A tyrosine on one strand of the target, a DUF551 domain-containing protein, anchors a site where aromatic and aliphatic side chains meet acidic loops. The binder is a nanobody, numbered sequentially along its chain rather than by an antibody scheme. All structures and outcomes here are computed predictions, and none has been measured.

Target sequence: MTTDNWIKVEEKLPNENETVWITNGKGWVALGCLAYVEDGYLWGISNGEIYPKDGKIMTEVDLEEELDVKFWHSVPDIPKILKQTTQDDNTR

Starting nanobody: QVQLQESGGGLVQPGGSLRLSCAASGLPRRIVIESWYRQAPGKERELVATTNGVLRSDQYADSVKGRFTISRDNAKNTVSLQMNSLKPEDTAVYYCNLRNNFYDDEEDYWGQGTQVTVSS

The predicted pose of the binder on its target:
């Protein structure tokens, strides 16, 4: 509880396409993101393809029309060793 | 430059209808929470209706439930308030409010207001 720091989606939202932990508060936890598609927002759940990009952890997601996300939590930035390599090499 | 343009206000008899619209341009990101507020002379501004695009919920003040309907058109980037069965107590300036509650970027935009007067 005191070290939880999970955020209610009704109070604050993660940024669009930001990789975050998500949960319904009841029985599952996953990586995912909030995405905007044709005519609205949907939550996406990670399909397991996770990679570093622009100093952040990114994940590919499957969009879910009825995913019951109640809480989210930030993920760490990419590991420091990857930031150093990316900055010095400046390659993909 | 963000611009909100409200329209649809006017003078109407009790029992009549009006449709307010709020069109937005120049928004730096998509809006999640869209609301209508009103302020009558000598009273505090009050929430009338709100819609949340992530929670997929609409909420109304008790005084307008069943008579007012908020709606959103994402393609036209507009939000509307259909007001039916209007009463003299609905007389007020109505304001459009667009807000984001993203963790690191909270934005709050207000229109200039449109007058609604319900009088016999």
């Amino acid at each position: 509880m005191t070290t939880d720091n999970w955020i209610k989606v009704e109070e604050k939202l993660p940024n669009e396409n930001e990789t975050v932990w998500i949960t319904n508060g009841k029985g599952w936890v996953a990586l995912g993101c909030l995405a905007y598609v044709e005519d609205g927002y949907l939550w996406g759940i990670s399909n397991g393809e996770i990679y570093p990009k622009d100093g952040k952890i990114m994940t590919e997601v499957d969009l879910e029309e009825e995913l019951d996300v109640k809480f989210w939590h930030s993920v760490p930035d990419i590991p420091k060793i990857l930031k150093q390599t990316t900055q010095d090499d400046n390659t993909r | 430059q963000v611009q909100l343009q409200e329209s649809g206000g006017g003078l109407v008899q009790p029992g009549g209808s009006l449709r307010l619209s709020c069109a937005a341009s120049g928004l730096p990101r998509r809006i999640v929470i869209e609301s209508w507020y009103r302020q009558a002379p000598g009273k505090e501004r009050e929430l009338v209706a709100t819609t949340n695009g992530v929670l997929r919920s609409d909420q109304y003040a008790d005084s307008v439930k069943g008579r007012f309907t908020i709606s959103r058109d994402n393609a036209k980037n507009t939000v509307s308030l259909q007001m039916n069965s209007l009463k003299p107590e609905d007389t007020a300036v109505y304001y459009c409010n667009l807000r984001n509650n993203f963790y690191d970027d909270e934005e709050d935009y207000w229109g200039q207001g449109t007058q609604v007067t319900v009088s016999s």

Each step makes substitutions in the nanobody and compares the result with the baseline, the best design up to that point.

## Step 1

Problem: Phe102 rests against target Leu13 and Tyr41, and Glu106 forms a salt bridge with target Lys12. What does Phe102Gly + Glu106Arg do?

Solution: It is predicted to weaken binding greatly, and the complex cannot be modelled reliably. Removing a ring and placing a positive charge near lysine could both contribute.

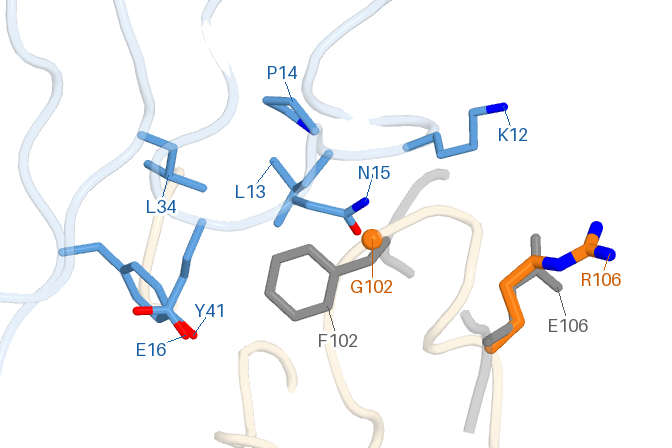
Phe102Gly + Glu106Arg near target Lys12, Leu13 and Tyr41, with old side chains gray, new ones orange and target residues blue. Only one of the repeated predictions is pictured each time, with dashes for its possible hydrogen bonds; the description keeps to bonds found in a majority of the models.

## Step 2

Problem: Arg30 pairs with target Glu16 and touches Tyr36. Tyr103 contacts target Ile7 and Trp72 and shares a backbone hydrogen bond with Leu13. How does Arg30Asn + Phe102Gln + Tyr103Pro fare?

Solution: It ranks far worse, with no trustworthy placement. Proline lacks a backbone NH and may disrupt the pairing with target Leu13, but the other substitutions are also suspects.

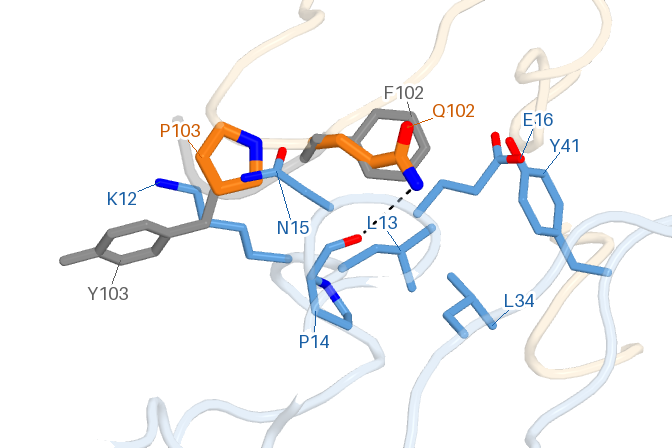
Phe102Gln and Tyr103Pro near target Leu13 and Tyr41.

## Step 3

Problem: Ile31 makes no lasting target contact, unlike the two CDR3 rings. What follows from Ile31Leu + Phe102His + Tyr103Ser?

Solution: The result is a large predicted loss and an uncertain binding mode. Smaller, more polar side chains probably cover the target's hydrophobic surface less well.

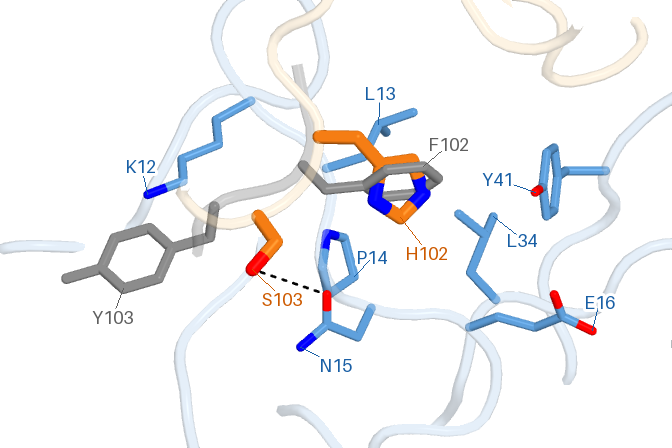
Phe102His and Tyr103Ser near target Leu13 and Tyr41.

## Step 4

Problem: Asp104 touches and hydrogen-bonds to target Asn15, while Arg30 pairs with target Glu16. What does Arg30Gly + Asp104Val do?

Solution: Predicted binding falls sharply, and no dependable complex emerges. Neither new side chain can make those polar interactions, which may explain the drop.

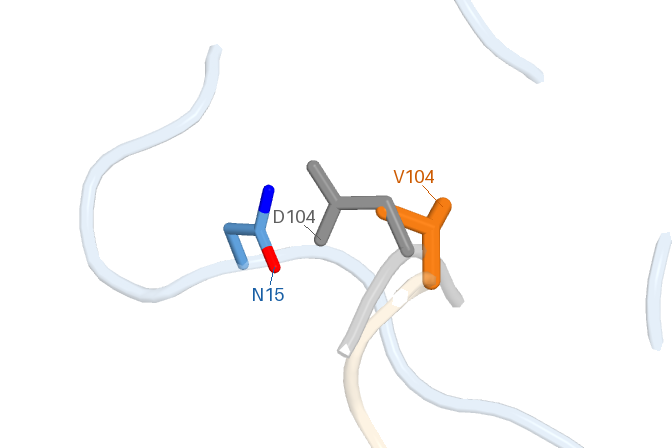
Asp104Val near target Asn15, with the variant laid onto the earlier design's pose.

## Step 5

Problem: Tyr103 lies against target Ile7 and Trp72, and Asp105 has no stable partner on the target. How does Tyr103Arg + Asp105Gly compare?

Solution: It is predicted to strengthen binding and becomes the baseline. Arg103 keeps the backbone bond and target Trp72 contact and adds a salt bridge to target Glu18. Asp104 gains a backbone bond to target Asn15, while Glu106 releases target Lys12. Arginine plausibly suits this mixed aromatic and acidic spot, though glycine may also help.

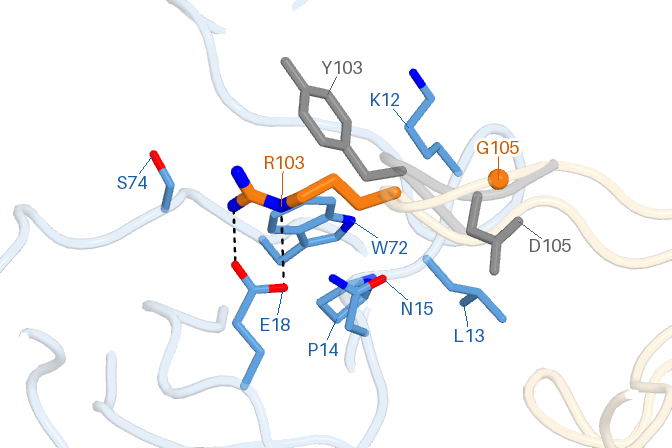
Tyr103Arg + Asp105Gly near target Leu13, Glu18 and Trp72.

## Step 6

Problem: Arg103 bridges to target Glu18, whereas Glu34 and Gly105 hold no target residue. What does Glu34Met + Arg103Tyr + Gly105Asp do?

Solution: It ranks worse. The target Ile7 contact and Lys12 salt bridge return, but the Glu18 bridge goes. Reversing step 5 probably accounts for this, as Met34 does not engage the target.

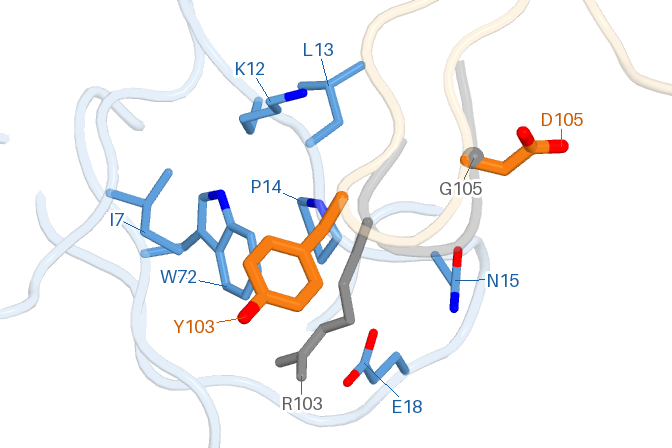
Arg103Tyr and Gly105Asp near target Ile7, Glu18 and Trp72.

## Step 7

Problem: Arg30 contacts target Glu16 and Tyr36. What is the effect of Arg30His alone?

Solution: This is a predicted gain, and it is carried forward. His30 gives up the salt bridge but nestles against both target Tyr36 and Tyr41. A compact ring seems to suit these tyrosines better than a long charged chain.

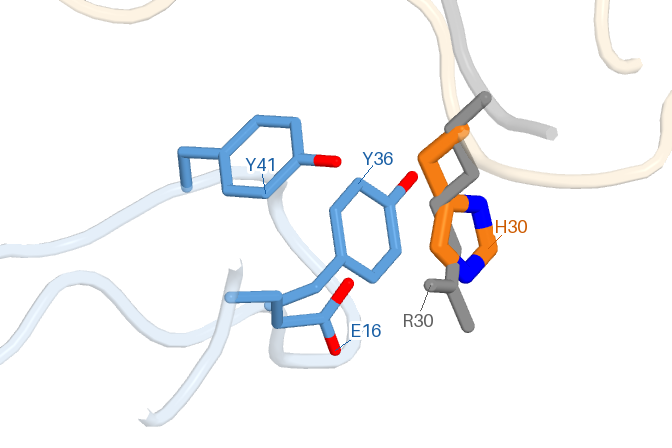
Arg30His near target Glu16, Tyr36 and Tyr41.

## Step 8

Problem: Leu55 sits against target Val9 and Glu10. How does Leu55Asn fare?

Solution: It is predicted to diminish binding severely. Asn55 loses target Val9 and only grazes Glu10. The two side chains are similar in size, so hydrophobic character is probably what matters.

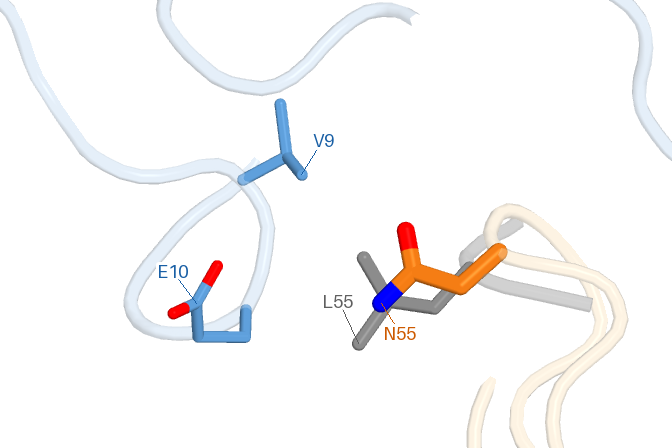
Leu55Asn near target Val9 and Glu10.

## Step 9

Problem: His30 touches target Tyr36 and Tyr41, and Phe102 touches target Leu13 and Tyr41. What does His30Asn + Phe102Met do?

Solution: The variant is predicted to bind worse. Asn30 merely brushes target Tyr41, and Met102 keeps that tyrosine but loses Leu13. Arg29 picks up target Glu16 and Tyr36, apparently too little to replace two rings.

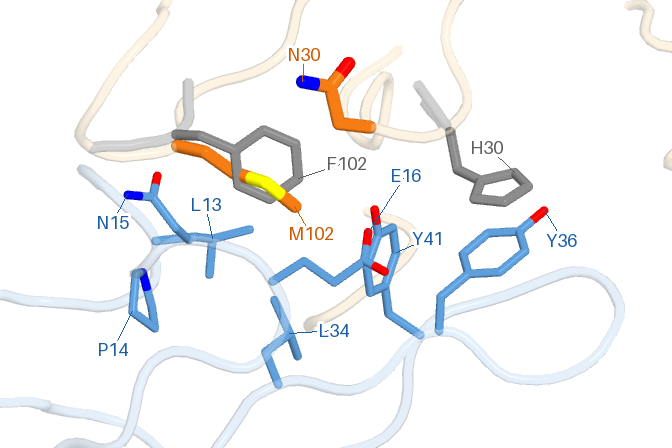
His30Asn + Phe102Met near target Leu13, Tyr36 and Tyr41.

## Step 10

Problem: Ile31 has no regular target contact, and Phe102 spans target Leu13 and Tyr41. What follows from Ile31Glu + Phe102Tyr?

Solution: A predicted loss follows. Tyr102 touches target Leu13 and Glu16 and hydrogen-bonds to Tyr41, which Glu31 skims. These contacts do not explain the loss, although added negative charge may suit this acidic site poorly.

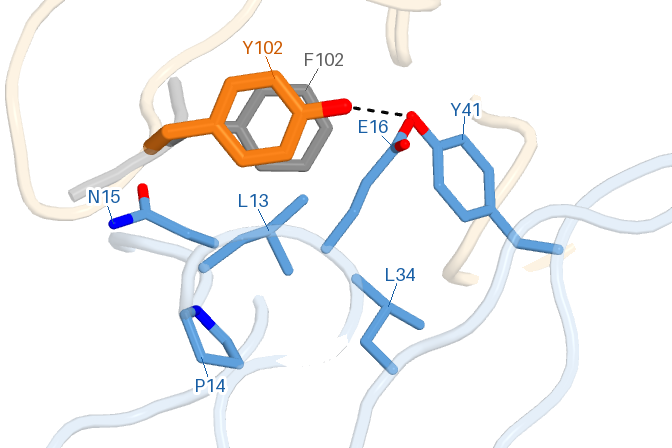
Phe102Tyr near target Leu13, Glu16 and Tyr41.

## Step 11

Problem: Asn101 hydrogen-bonds to the backbone of target Glu11 and Leu13, while Glu34 has no target partner. How does Glu34Met + Asn101Ile compare?

Solution: It ranks far worse, leaving the docking uncertain. Isoleucine cannot make a side-chain hydrogen bond to target Glu11, a likely cause, though it is not tested alone.

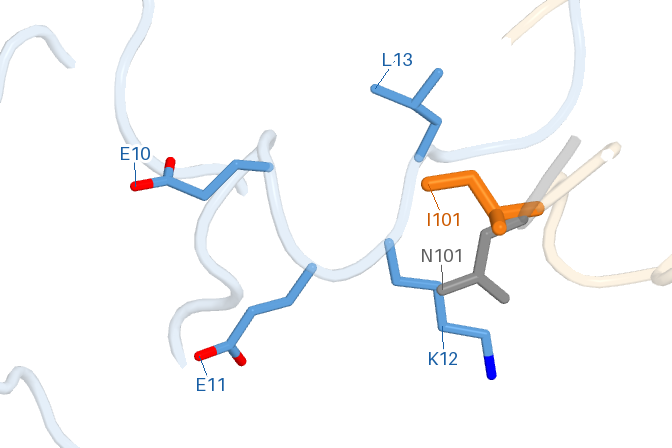
Asn101Ile near target Glu11, Lys12 and Leu13.

## Step 12

Problem: Phe102 meets target Leu13 and Tyr41, and Arg103 meets target Glu18 and Trp72. What does Phe102Leu + Arg103Gln do?

Solution: It is predicted to weaken binding. Leu102 retains only target Leu13. Gln103 keeps the backbone bond and touches target Lys12 and Trp72, but forms no salt bridge. Losing the ring, the charge or both could be responsible.

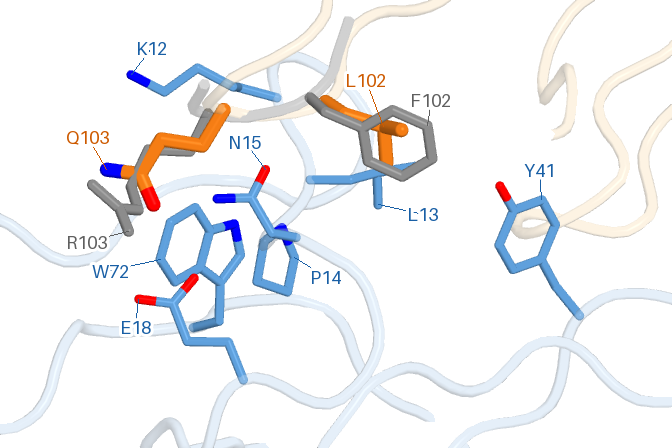
Phe102Leu + Arg103Gln near target Leu13, Glu18, Tyr41 and Trp72.

## Step 13

Problem: Gly53 lightly touches target Tyr41, while Glu34 and Ser57 make no persistent contact. How does Glu34Met + Gly53Ala + Ser57Thr fare?

Solution: It is predicted to boost binding and becomes the baseline. Contacts at these positions are unchanged, but His30 gains a hydrogen bond to target Glu16, and Arg56 one to the backbone of target Glu65. The substitutions may steady the loops, but none can be credited individually.

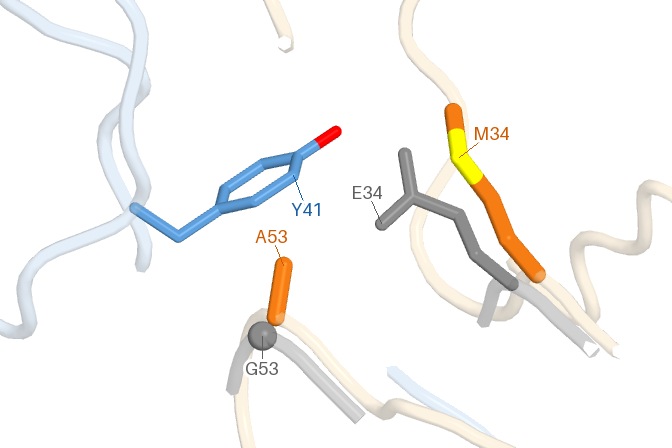
Gly53Ala and Glu34Met, shown with target Tyr41.

## Step 14

Problem: Arg29 just reaches target Asn15. What is the effect of Arg29Leu?

Solution: It ranks worse. Leu29 makes no lasting contact, and His30 slips off target Tyr41. Arginine may help position its neighbour or complement the site's negative charge.

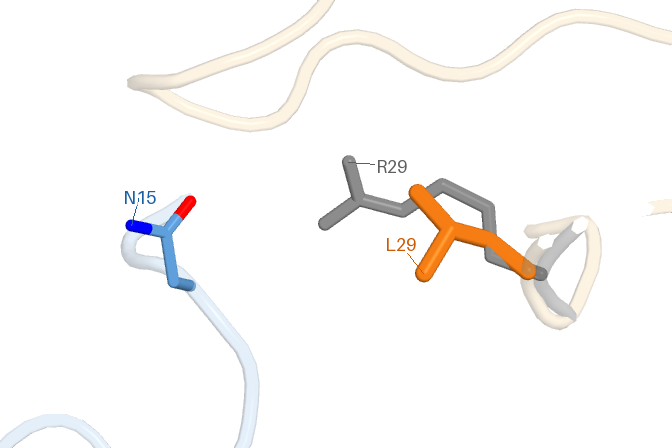
Arg29Leu near target Asn15.

## Step 15

Problem: Arg56 hydrogen-bonds to the backbone of target Tyr41 and Glu65. What does Arg56Ala do?

Solution: Predicted binding weakens. Both bonds vanish, and closer contact between Ala53 and target Tyr41 does not compensate. The position appears to need a long hydrogen-bond donor.

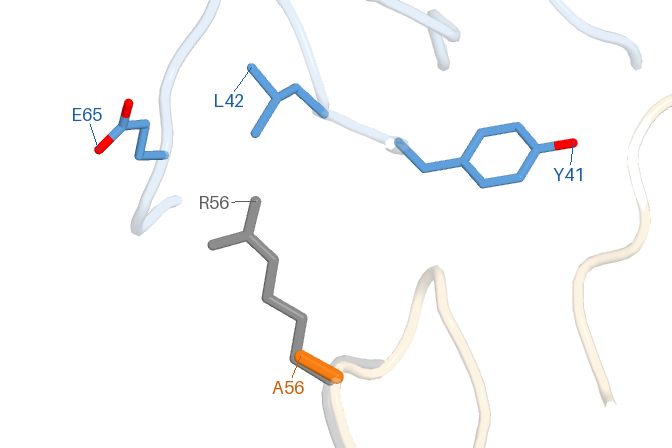
Arg56Ala near target Tyr41, Leu42 and Glu65.

## Step 16

Problem: Val54 fits among target Leu13, Leu34, Tyr41 and Trp43. Arg29 grazes target Asn15, and Arg103 pairs with target Glu18. What follows from Arg29Thr + Val54Trp + Arg103Trp?

Solution: The predicted loss is large, with no credible bound arrangement. Tryptophan may overfill the space around position 54, and two positive charges disappear as well.

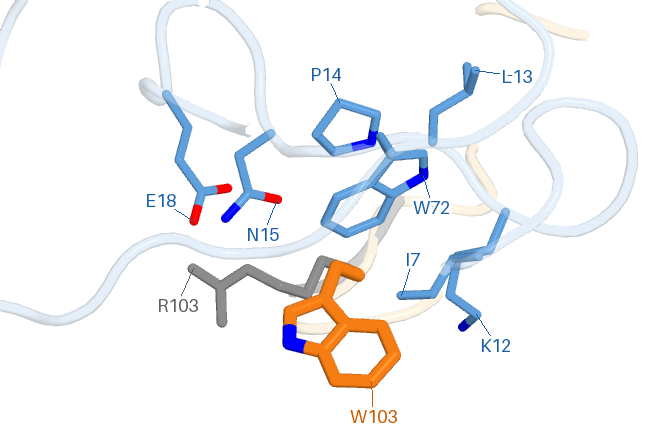
Arg103Trp near target Leu13, Glu18 and Trp72.

## Step 17

Problem: Ala53 brushes target Tyr41, and Arg56 holds the target backbone at Tyr41 and Glu65. How does Ala53Val + Arg56His compare?

Solution: It is predicted to bind far worse. Val53 presses against target Tyr41, but His56 makes neither backbone bond, and His30 loses its bond to target Glu16. Histidine is probably too short, and valine may add crowding.

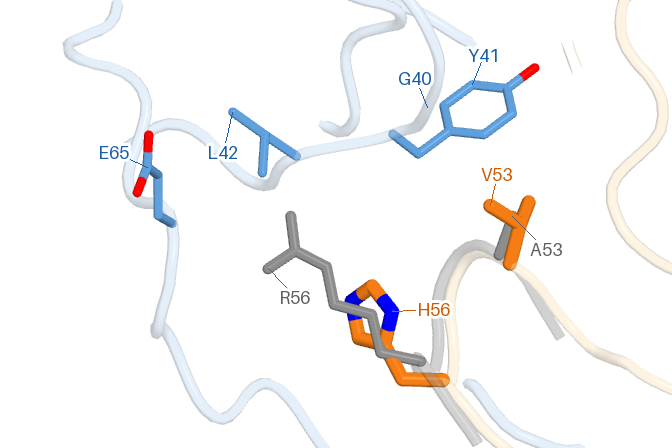
Ala53Val + Arg56His near target Tyr41 and Glu65.

## What the target favors

The best design comes from step 13 and carries Arg30His + Glu34Met + Gly53Ala + Ser57Thr + Tyr103Arg + Asp105Gly. It ranks far better than the start, and its interface is predicted with confidence.

Final nanobody: QVQLQESGGGLVQPGGSLRLSCAASGLPRHIVIMSWYRQAPGKERELVATTNAVLRTDQYADSVKGRFTISRDNAKNTVSLQMNSLKPEDTAVYYCNLRNNFRDGEEDYWGQGTQVTVSS

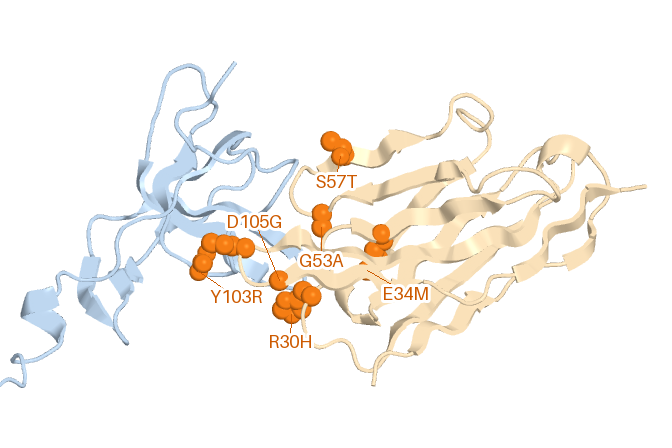
The final complex, with the target pale blue, the binder pale orange and side chains that differ from the start as orange spheres.

The predictions favor hydrophobic cover of target Leu13 and Tyr41, supplied by Val32, Val54 and Phe102, with Leu55 against target Val9. Every variant replacing Phe102 ranks lower, although each carries other substitutions. At binder position 30, they favor histidine, whose ring meets target Tyr36 and Tyr41 while hydrogen-bonding to Glu16.

Around this core, they favor arginine at 56 to reach the target backbone, at 103 to join target Glu18 and Trp72, and at 29 beside His30. Asn74, Asn101 and Asp104 add hydrogen bonds to target Asp39, Glu11 and Asn15, respectively.

The clearest things to avoid are a polar residue at 55, a short one at 56 and leucine at 29. Combined substitutions also suggest caution with bulk at 53 or 54, proline at 103 and hydrophobic replacements at 101 or 104.